# Antibody Fv substitutions against a DUF960 domain-containing protein

Target, a DUF960 domain-containing protein from Mycoplasmatota (possibly a single domain of it): MMKHKCTFSRSTRYLTRGISETVPLEIQIFMWSEIDKVVVAEQVDYLQVFEFKVKENHIEIEHRQEDPAYKKVHKVKKLNDYISLDQIKVFVIDDIDHSTMLLSSEY

Starting Fv: VH: QVQLVQSGAEVKKPGASVKVSCKASGYTSTSFPMHWVRQAPGQRLEWMGWILSSFDETRYSQKFQDRVTITRDTSTTTAYMELSSLRSEDTAVYYCALLLSRSSKNVDEIWGQGTMVTVSS VL: DIVMTQSPDSLAVSLGERATINCKSSQSIVNDKYQVITLAWYQQKPGQPPNLLIYWVSTRASGVPDRFSGSGSGTDFTLTISSLQAEDVAVYYCHQNNYVDYTFGGGTKVEIK

Backbone model:
């Protein structure tokens, strides 16, 4: 929703139990930090998507939004804790007075 | 069996800088953020910032961001916190910590022993 | 910013009696669909770093005695020591974060009456 300012306010951020149990803490923090960078860039979608693909020697983390179109792929060393992230998709949704990180399966 | 061992106490003059080290030993768990927290005598705990291990990324508390730099040496499993332009109010015990409060059951938080930094004329 | 307010600042309790410590968050509205509450309680003895007691409001950390319990919801949270022991003399902190920034309460000093 480009007409409404999405802030992903740092003071009102929540996550689901599915995120806390499935996503390693460093990855959770990384995703919030990446959203902070996009908010500085001024044109943010209320829906931010992170998708994980485990490769032979690394993990790809794709961060994207639909409108305006934005995509950034991060390559991260494959750690044992990160293998369970394969094919997982995470949503971060700005609902004006708060934002929530959740698994796509929880939507 | 994970321990965080910090460098020894330091005495500094106002305007100087201090760099405190924190080495993880016996560390076999997943990558966790390394946090720095300080405590002035008789005061509350103050969070200073974190550094991620799997990403080259730091975050600082707004209070300290102009004066603190957190770094790490991945080859030695050591993190560093440097605080510049020291003032007498910076006299405190400085801790490194692996904060795991949101992780699964059976995971403990690990704190370093603390490093006393005294700033005096 | 989230502000954590603890009460009381200090508390004197007889051995074997109950100690109750309160923590209030300036903001945290939790509905039943969402929200892992990241509220934790720490114990700190003189000259030592803090030790985690309770996380996720009510879950005891490994090795923490059963006499420690946490409860609460919304903005109001409580740490209870059901039967105070001599080794429980310490300062207790609540802690909450927004997953990026971290905030501690002001602390509650527990002493033996």

Heavy- and light-chain residues carry the prefixes H: and L:, and target residues have none. Numbering runs sequentially along each chain, without an antibody numbering scheme. The structures and binding effects described here may be plausible, but all were computed and none measured.

The site centred on the target's helical stretch from L25 to K37. CDR-H2 lay against E26, I27, I29 and F30, reached I61, V76 and Y82, and formed salt bridges with D36 and K37. The light chain covered W32, the loop residue R10 and the strand carrying Y14 and L15.

## 1. H:P33L

H:P33, in CDR-H1, rested against L25, E26 and I29. With leucine there, the design ranked about level with the start, which was retained. Leucine only grazed I29, so the proline's snugger packing appeared dispensable, at least with another nonpolar residue in its place.

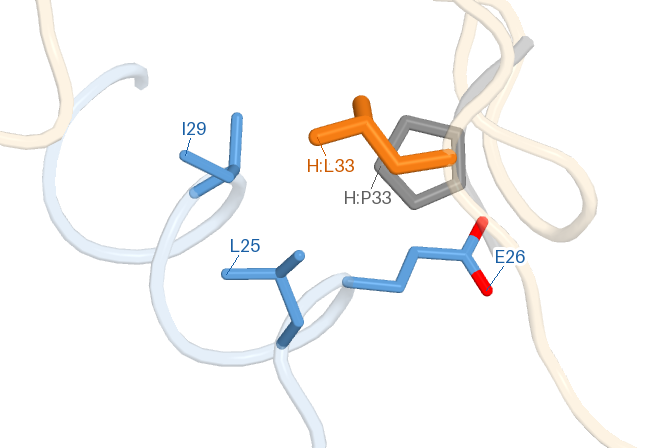
H:P33L beside L25, E26 and I29, with the old side chain in gray, the new one in orange and target residues in blue. Only one of the repeated predictions is pictured each time, with dashes for its possible hydrogen bonds; some don't hold up in repeat predictions, and the text doesn't count them.

## 2. H:R102G

H:R102, in CDR-H3, made only glancing contact with S20, L25 and Q28. Predicted affinity rose, and this became the best design so far. The glycine backbone hydrogen-bonded to Q28, and neighbouring H:S103 now packed against L25. Removing a long, poorly engaged side chain probably let the loop settle closer to the helix.

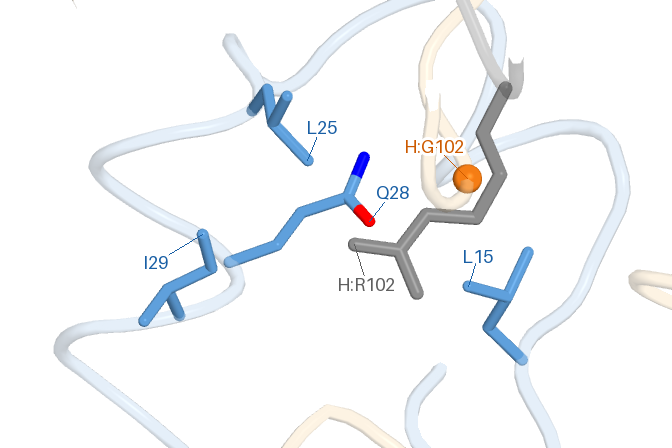
H:R102G with target residues L15, L25, Q28 and I29.

## 3. H:S29D

H:S29, in CDR-H1, brushed L79 and N80. The substitution left the ranking essentially unchanged and was not kept. Aspartate made no lasting contact with the target, as might be expected at the rim of the site. Elsewhere, L:D101 regained a salt bridge with R10 and H:E57 lost its packing on F30.

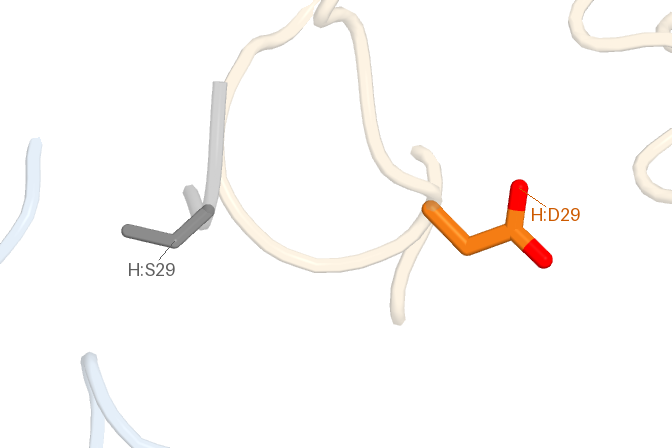
H:S29D, with the old binder laid onto the new pose and no target residue near enough to draw.

## 4. L:Y99E

L:Y99, in CDR-L3, lay against L15 and W32. The glutamate variant underperformed in silico. It kept W32 but lost L15, and the hydrogen bond from L:N98 to the R10 backbone disappeared, along with some CDR-H2 packing on E26 and F30. A carboxylate was probably a poor replacement for an aromatic ring on this hydrophobic patch.

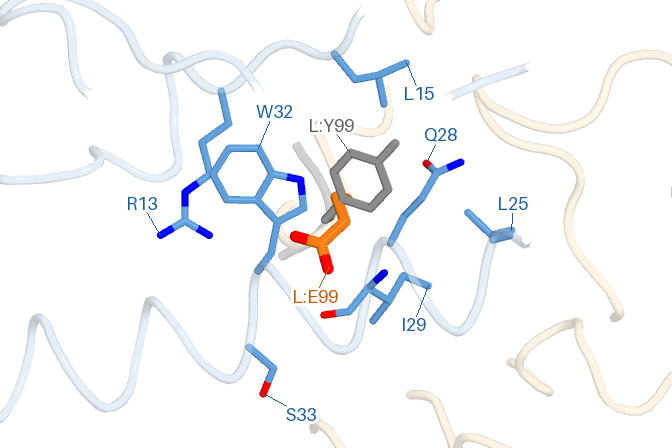
L:Y99E amid R13, L15, L25, Q28, I29, W32 and S33.

## 5. H:F55L

H:F55, in CDR-H2, nestled among E26, I27, F30, I61 and V76. With leucine, the design ranked far lower. No binding pose could be modelled with confidence, so the new contacts were unknown. Leucine is also hydrophobic, which suggested that this largely nonpolar pocket depended on the size and flat shape of the phenyl ring.

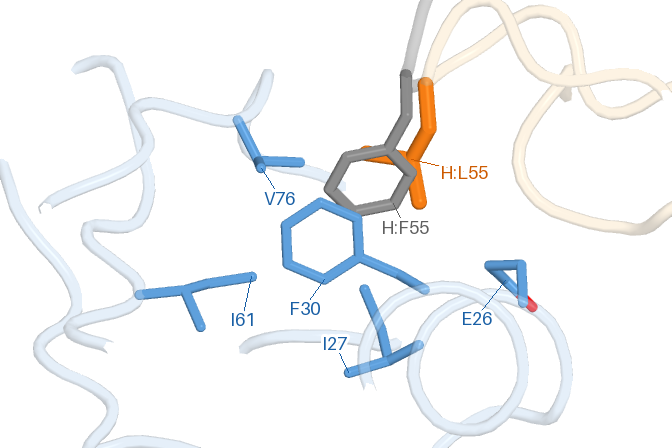
H:F55L with E26, I27, F30, I61 and V76.

## 6. L:V30P

L:V30, in CDR-L1, touched Y14 and H98 of the target, and its backbone hydrogen-bonded to Y14. The modelled interaction got stronger, and the proline joined H:G102 in the best design so far. It still packed on Y14, but the hydrogen bond and the H98 contact were gone, as was the packing of H:E57 on F30. The contacts did not explain the gain, though proline may have stiffened the loop in a suitable shape.

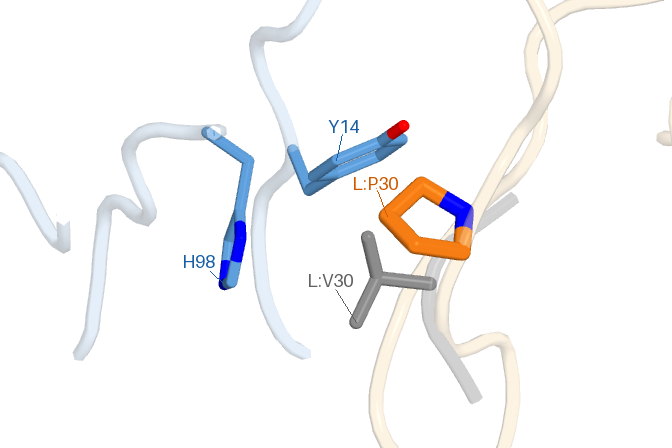
L:V30P next to the target's Y14 and H98.

## 7. H:S54Y/H:K105R

H:S54, in CDR-H2, hydrogen-bonded to E26 through both backbone and side chain, and also bonded to and packed against Y82. H:K105, in CDR-H3, leaned on T22. Together the substitutions ranked lower. Tyrosine kept the backbone bond but traded the other contacts for packing on L79, while arginine lay against E21. H:S31 gained a hydrogen bond to D81, and H:G102 lost its bond to Q28. The missing serine bonds were a plausible cause, but this trial could not separate the substitutions.

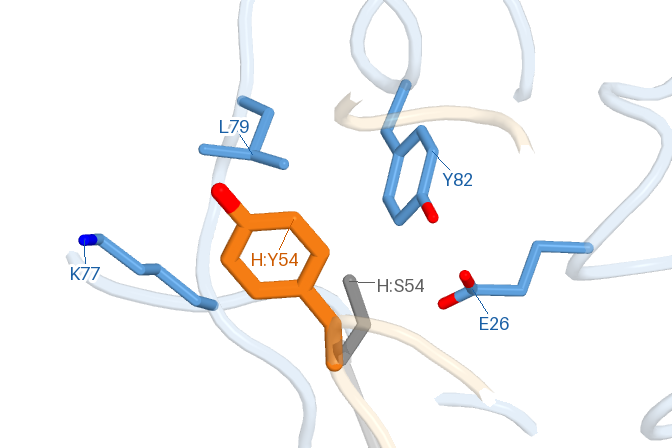
H:S54Y with E26, K77, L79 and Y82.

## 8. H:S103D

H:S103, in CDR-H3, hydrogen-bonded to the S20 backbone and packed on L25. Predicted affinity fell. Aspartate only skimmed S20, V23, P24, L25 and Q28, and the bond between H:G102 and Q28 was lost. A serine hydroxyl can donate a hydrogen bond to a backbone carbonyl, whereas a charged carboxylate cannot, which probably loosened the loop.

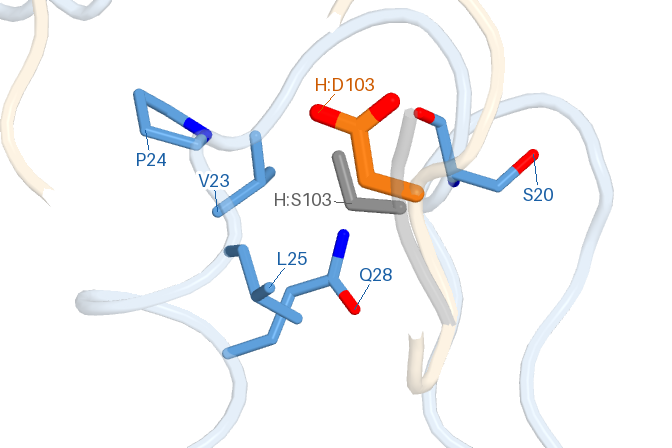
H:S103D beside S20, V23, P24, L25 and Q28.

## 9. H:P33R/L:V100I

H:P33 sat against L25, E26 and I29, and L:V100, in CDR-L3, against W32. The pair underperformed badly in silico. The pose shifted, leaving arginine on I29 alone and isoleucine without a stable contact. CDR-H1 picked up contacts with E26, N80 and D81, but H:L52 left F30, H:G102 left Q28 and L:Q27 left S11. Since leucine had been tolerated at H:33, arginine's length and charge were suspect, although the isoleucine could also have been responsible.

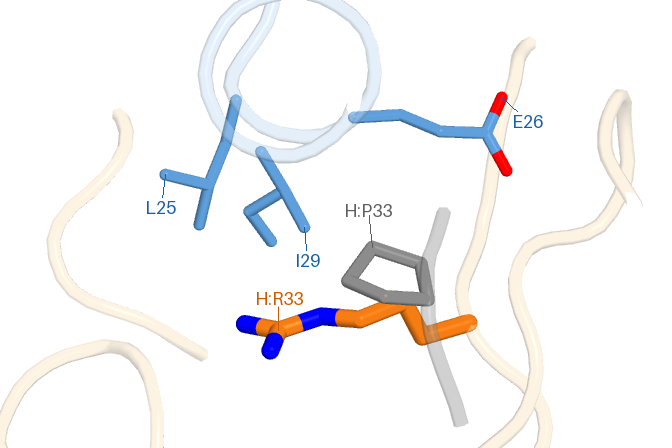
H:P33R with L25, E26 and I29.

## 10. H:L52Y/L:W56N

H:L52, in CDR-H2, fitted against E26, I29 and F30, while L:W56, in CDR-L2, lightly touched S20. This variant ranked well below the best design so far. Its pose was too uncertain for contacts to be read. Tyrosine may have crowded the helix face, but the loss of the tryptophan could not be ruled out as the cause.

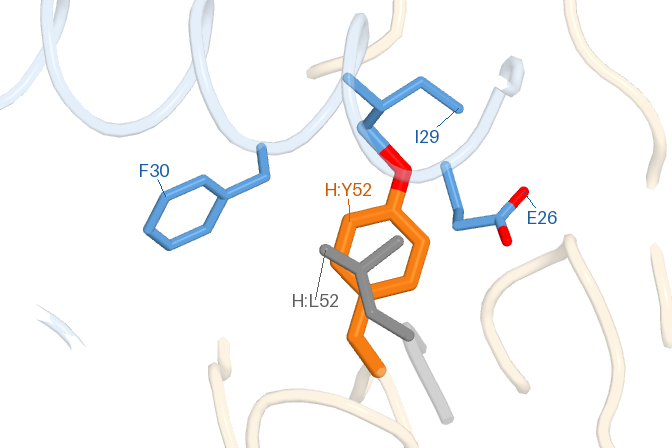
H:L52Y with E26, I29 and F30.

## 11. H:S103D/L:Y99G

H:S103 held the S20 backbone and L25, and L:Y99 by now spanned R13, Y14, L15 and W32. The modelled interaction got weaker. Aspartate packed on L25 without bonding to S20, glycine scarcely reached I29 and W32, and the Q28 bond was again lost. Packing of H:E57 on F30 and the L:D101 salt bridge with R10 both returned. H:S103D had already lowered the ranking alone, so the cost of removing the tyrosine ring remained unclear.

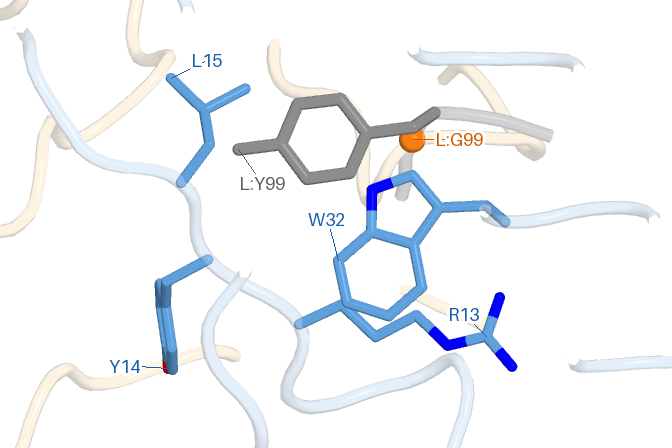
L:Y99G with R13, Y14, L15 and W32.

## 12. H:S54Y

H:S54, the hydrogen-bonding partner of E26 and Y82, was this time changed alone. Predicted affinity fell sharply. Tyrosine kept only the backbone bond to E26 and lay across V76, K77 and L79, while L:Y99 lost R13. The added packing apparently could not replace a small hydroxyl bridging E26 and Y82. The milder drop in trial 7 hinted that H:K105R had offset some of the cost, but it was never tested alone.

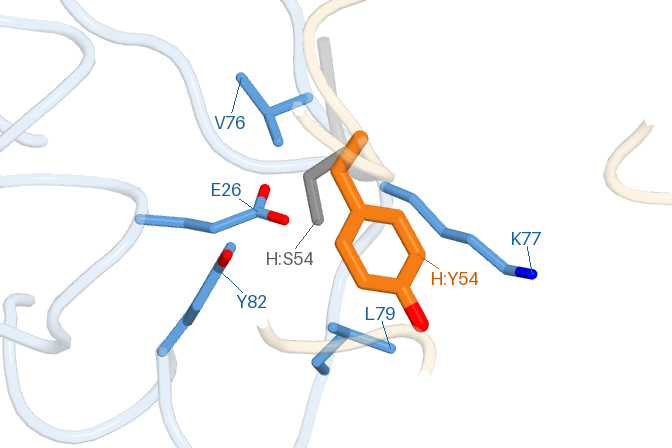
H:S54Y among E26, V76, K77, L79 and Y82.

## 13. H:S53R/H:R59H

In CDR-H2, H:S53 bonded to E26 through backbone and side chain, while H:R59 formed a salt bridge with D36 close to the like-charged R10. The double substitution ranked much lower. Arginine at H:53 kept only the backbone bond and made no salt bridge with E26. Histidine hydrogen-bonded to R10 but gave up D36. New contacts appeared with N80, D81 and E106, while H:L52 lost F30 and H:G102 lost Q28. Each substitution removed a polar anchor, and either could have driven the drop.

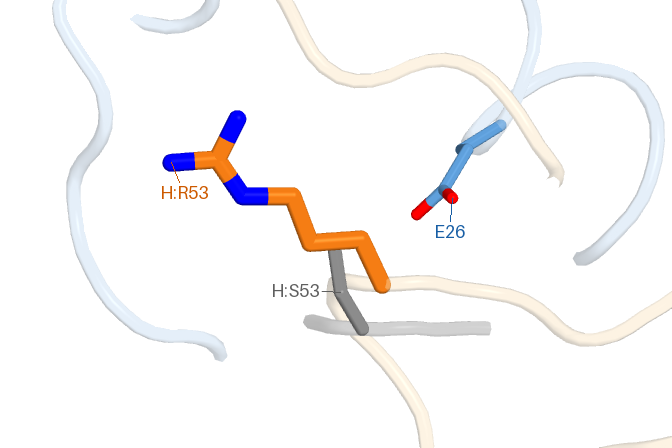
H:S53R beside E26.

## 14. H:S31Y/H:I51V

H:S31, in CDR-H1, hydrogen-bonded to E26 and Y82, and H:I51, in CDR-H2, just reached E26. The variant underperformed in silico. Tyrosine packed on L79 in place of those bonds, valine made no persistent contact, and H:G102 lost Q28. The bulky ring may have nudged the heavy chain out of position, though its effect was not separated from that of the valine.

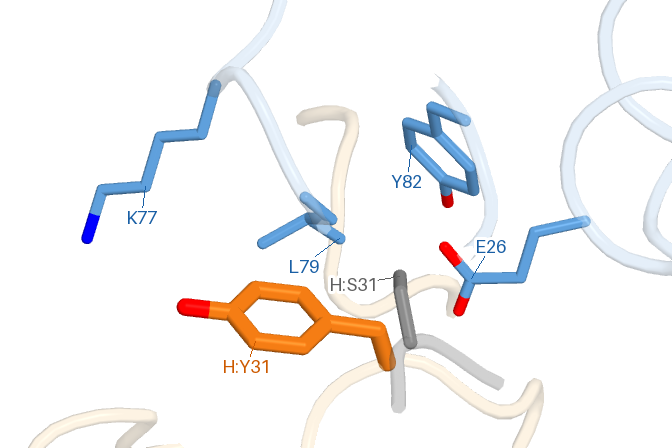
H:S31Y with E26, K77, L79 and Y82.

## 15. H:S54R/H:E57D

H:S54 linked E26 and Y82. H:E57, also in CDR-H2, hydrogen-bonded to S33 and formed a salt bridge with K37, near the like-charged E34. The modelled interaction became much weaker. Arginine kept the backbone bond and packed on E26 and L79, but lost the serine's side-chain bonds, as tyrosine had. The shorter aspartate kept S33 and stayed near E34 without reaching K37. H:G102 also lost Q28, and L:Y99 lost R13 and Y14. Both substitutions plausibly contributed.

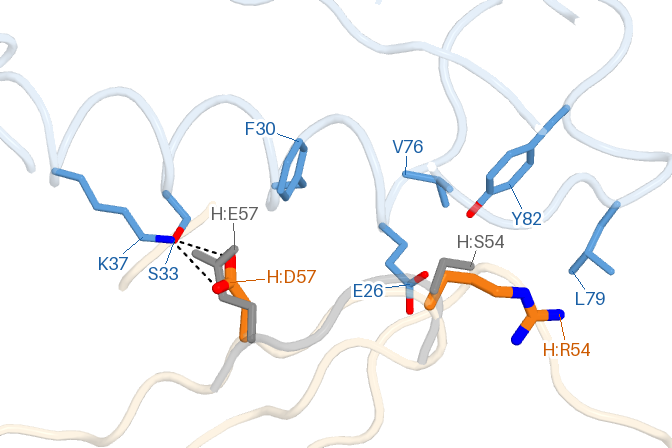
H:S54R/H:E57D with E26, F30, S33, K37, V76, L79 and Y82.

## 16. H:F55Y

H:F55 occupied the pocket lined by E26, I27, F30, I61 and V76. Adding a hydroxyl to its ring sent the design far down the ranking. As with leucine, no reliable pose emerged. The pocket seemed to need a close match in both shape and polarity, perhaps offering a hydroxyl neither room nor a partner.

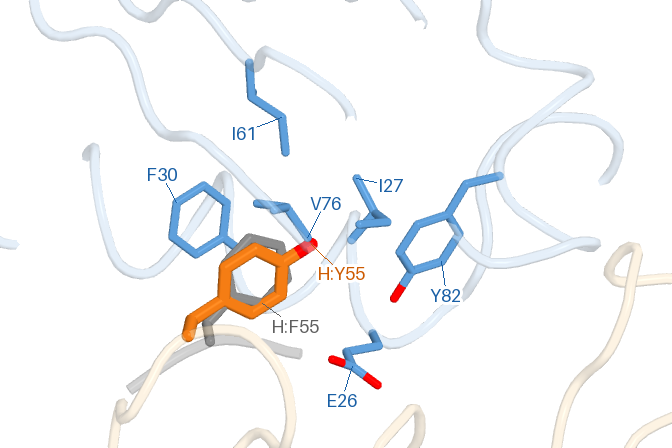
H:F55Y with E26, I27, F30, I61, V76 and Y82.

## 17. H:S31P/H:L99I

H:S31 was hydrogen-bonded to E26 and Y82, and H:L99, in CDR-H3, grazed L25. The pair outperformed the best design so far in silico and was kept. Proline packed against L79 and Y82, isoleucine still only grazed L25, and L:N98 gained contact with R13. The serine's bonds were evidently replaceable, and a compact ring may have suited this spot better than tyrosine did in trial 14. Neither substitution was tried alone, so the gain belonged to the pair.

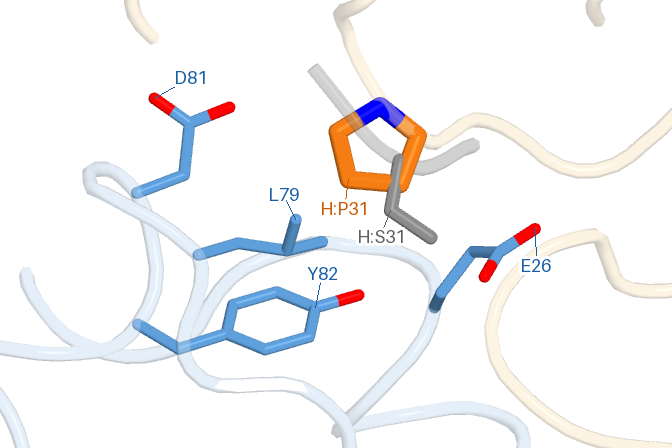
H:S31P with E26, L79, D81 and Y82.

## The resulting design

The best design overall carried H:S31P/H:L99I/H:R102G/L:V30P. It ranked far higher than the start, and its interface was predicted with confidence.

Final Fv: VH: QVQLVQSGAEVKKPGASVKVSCKASGYTSTPFPMHWVRQAPGQRLEWMGWILSSFDETRYSQKFQDRVTITRDTSTTTAYMELSSLRSEDTAVYYCALILSGSSKNVDEIWGQGTMVTVSS VL: DIVMTQSPDSLAVSLGERATINCKSSQSIPNDKYQVITLAWYQQKPGQPPNLLIYWVSTRASGVPDRFSGSGSGTDFTLTISSLQAEDVAVYYCHQNNYVDYTFGGGTKVEIK

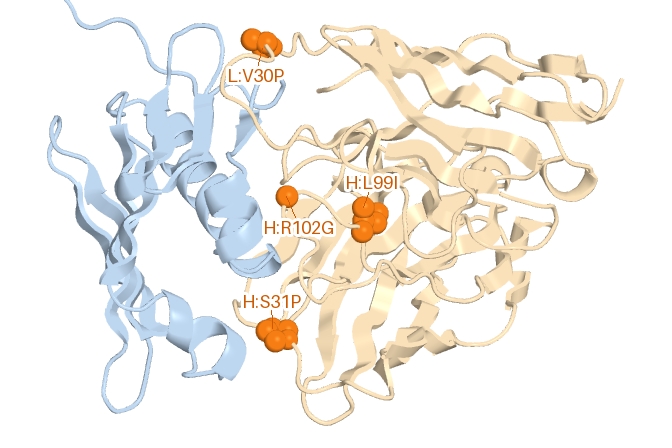
The whole final complex, with the target in pale blue, the binder in pale orange and side chains that differ from the start as orange spheres.

## What this target wants from a binder

The predictions favored a closely fitted CDR-H2. The pocket formed by I27, F30, I61 and V76 preferred phenylalanine at H:55 by a wide margin over leucine or tyrosine. E26 and Y82 were best served by a small hydroxyl at H:54, and every variant with a bulky residue there ranked lower. H:L52 on the helix face, H:S53 on E26, and the salt bridges from H:E57 to K37 and H:R59 to D36 also looked worth keeping, although they were changed only in pairs.

In CDR-H3, the models favored glycine at H:102 bonding to Q28 and serine at H:103 bonding to the S20 backbone. On the light chain, they favored tyrosine at L:99 across L15 and W32, and proline at L:30 against Y14. Proline at H:31, against L79 and Y82, was favored in combination with H:I99, while H:29 and H:33 tolerated aspartate and leucine respectively.

The predictions argued against acidic side chains at H:103 and L:99, and against trading well-placed hydrogen bonds at H:54 for bulk. Extra contacts around L79, N80 and D81 did not rescue designs that had lost their hold on the central helix.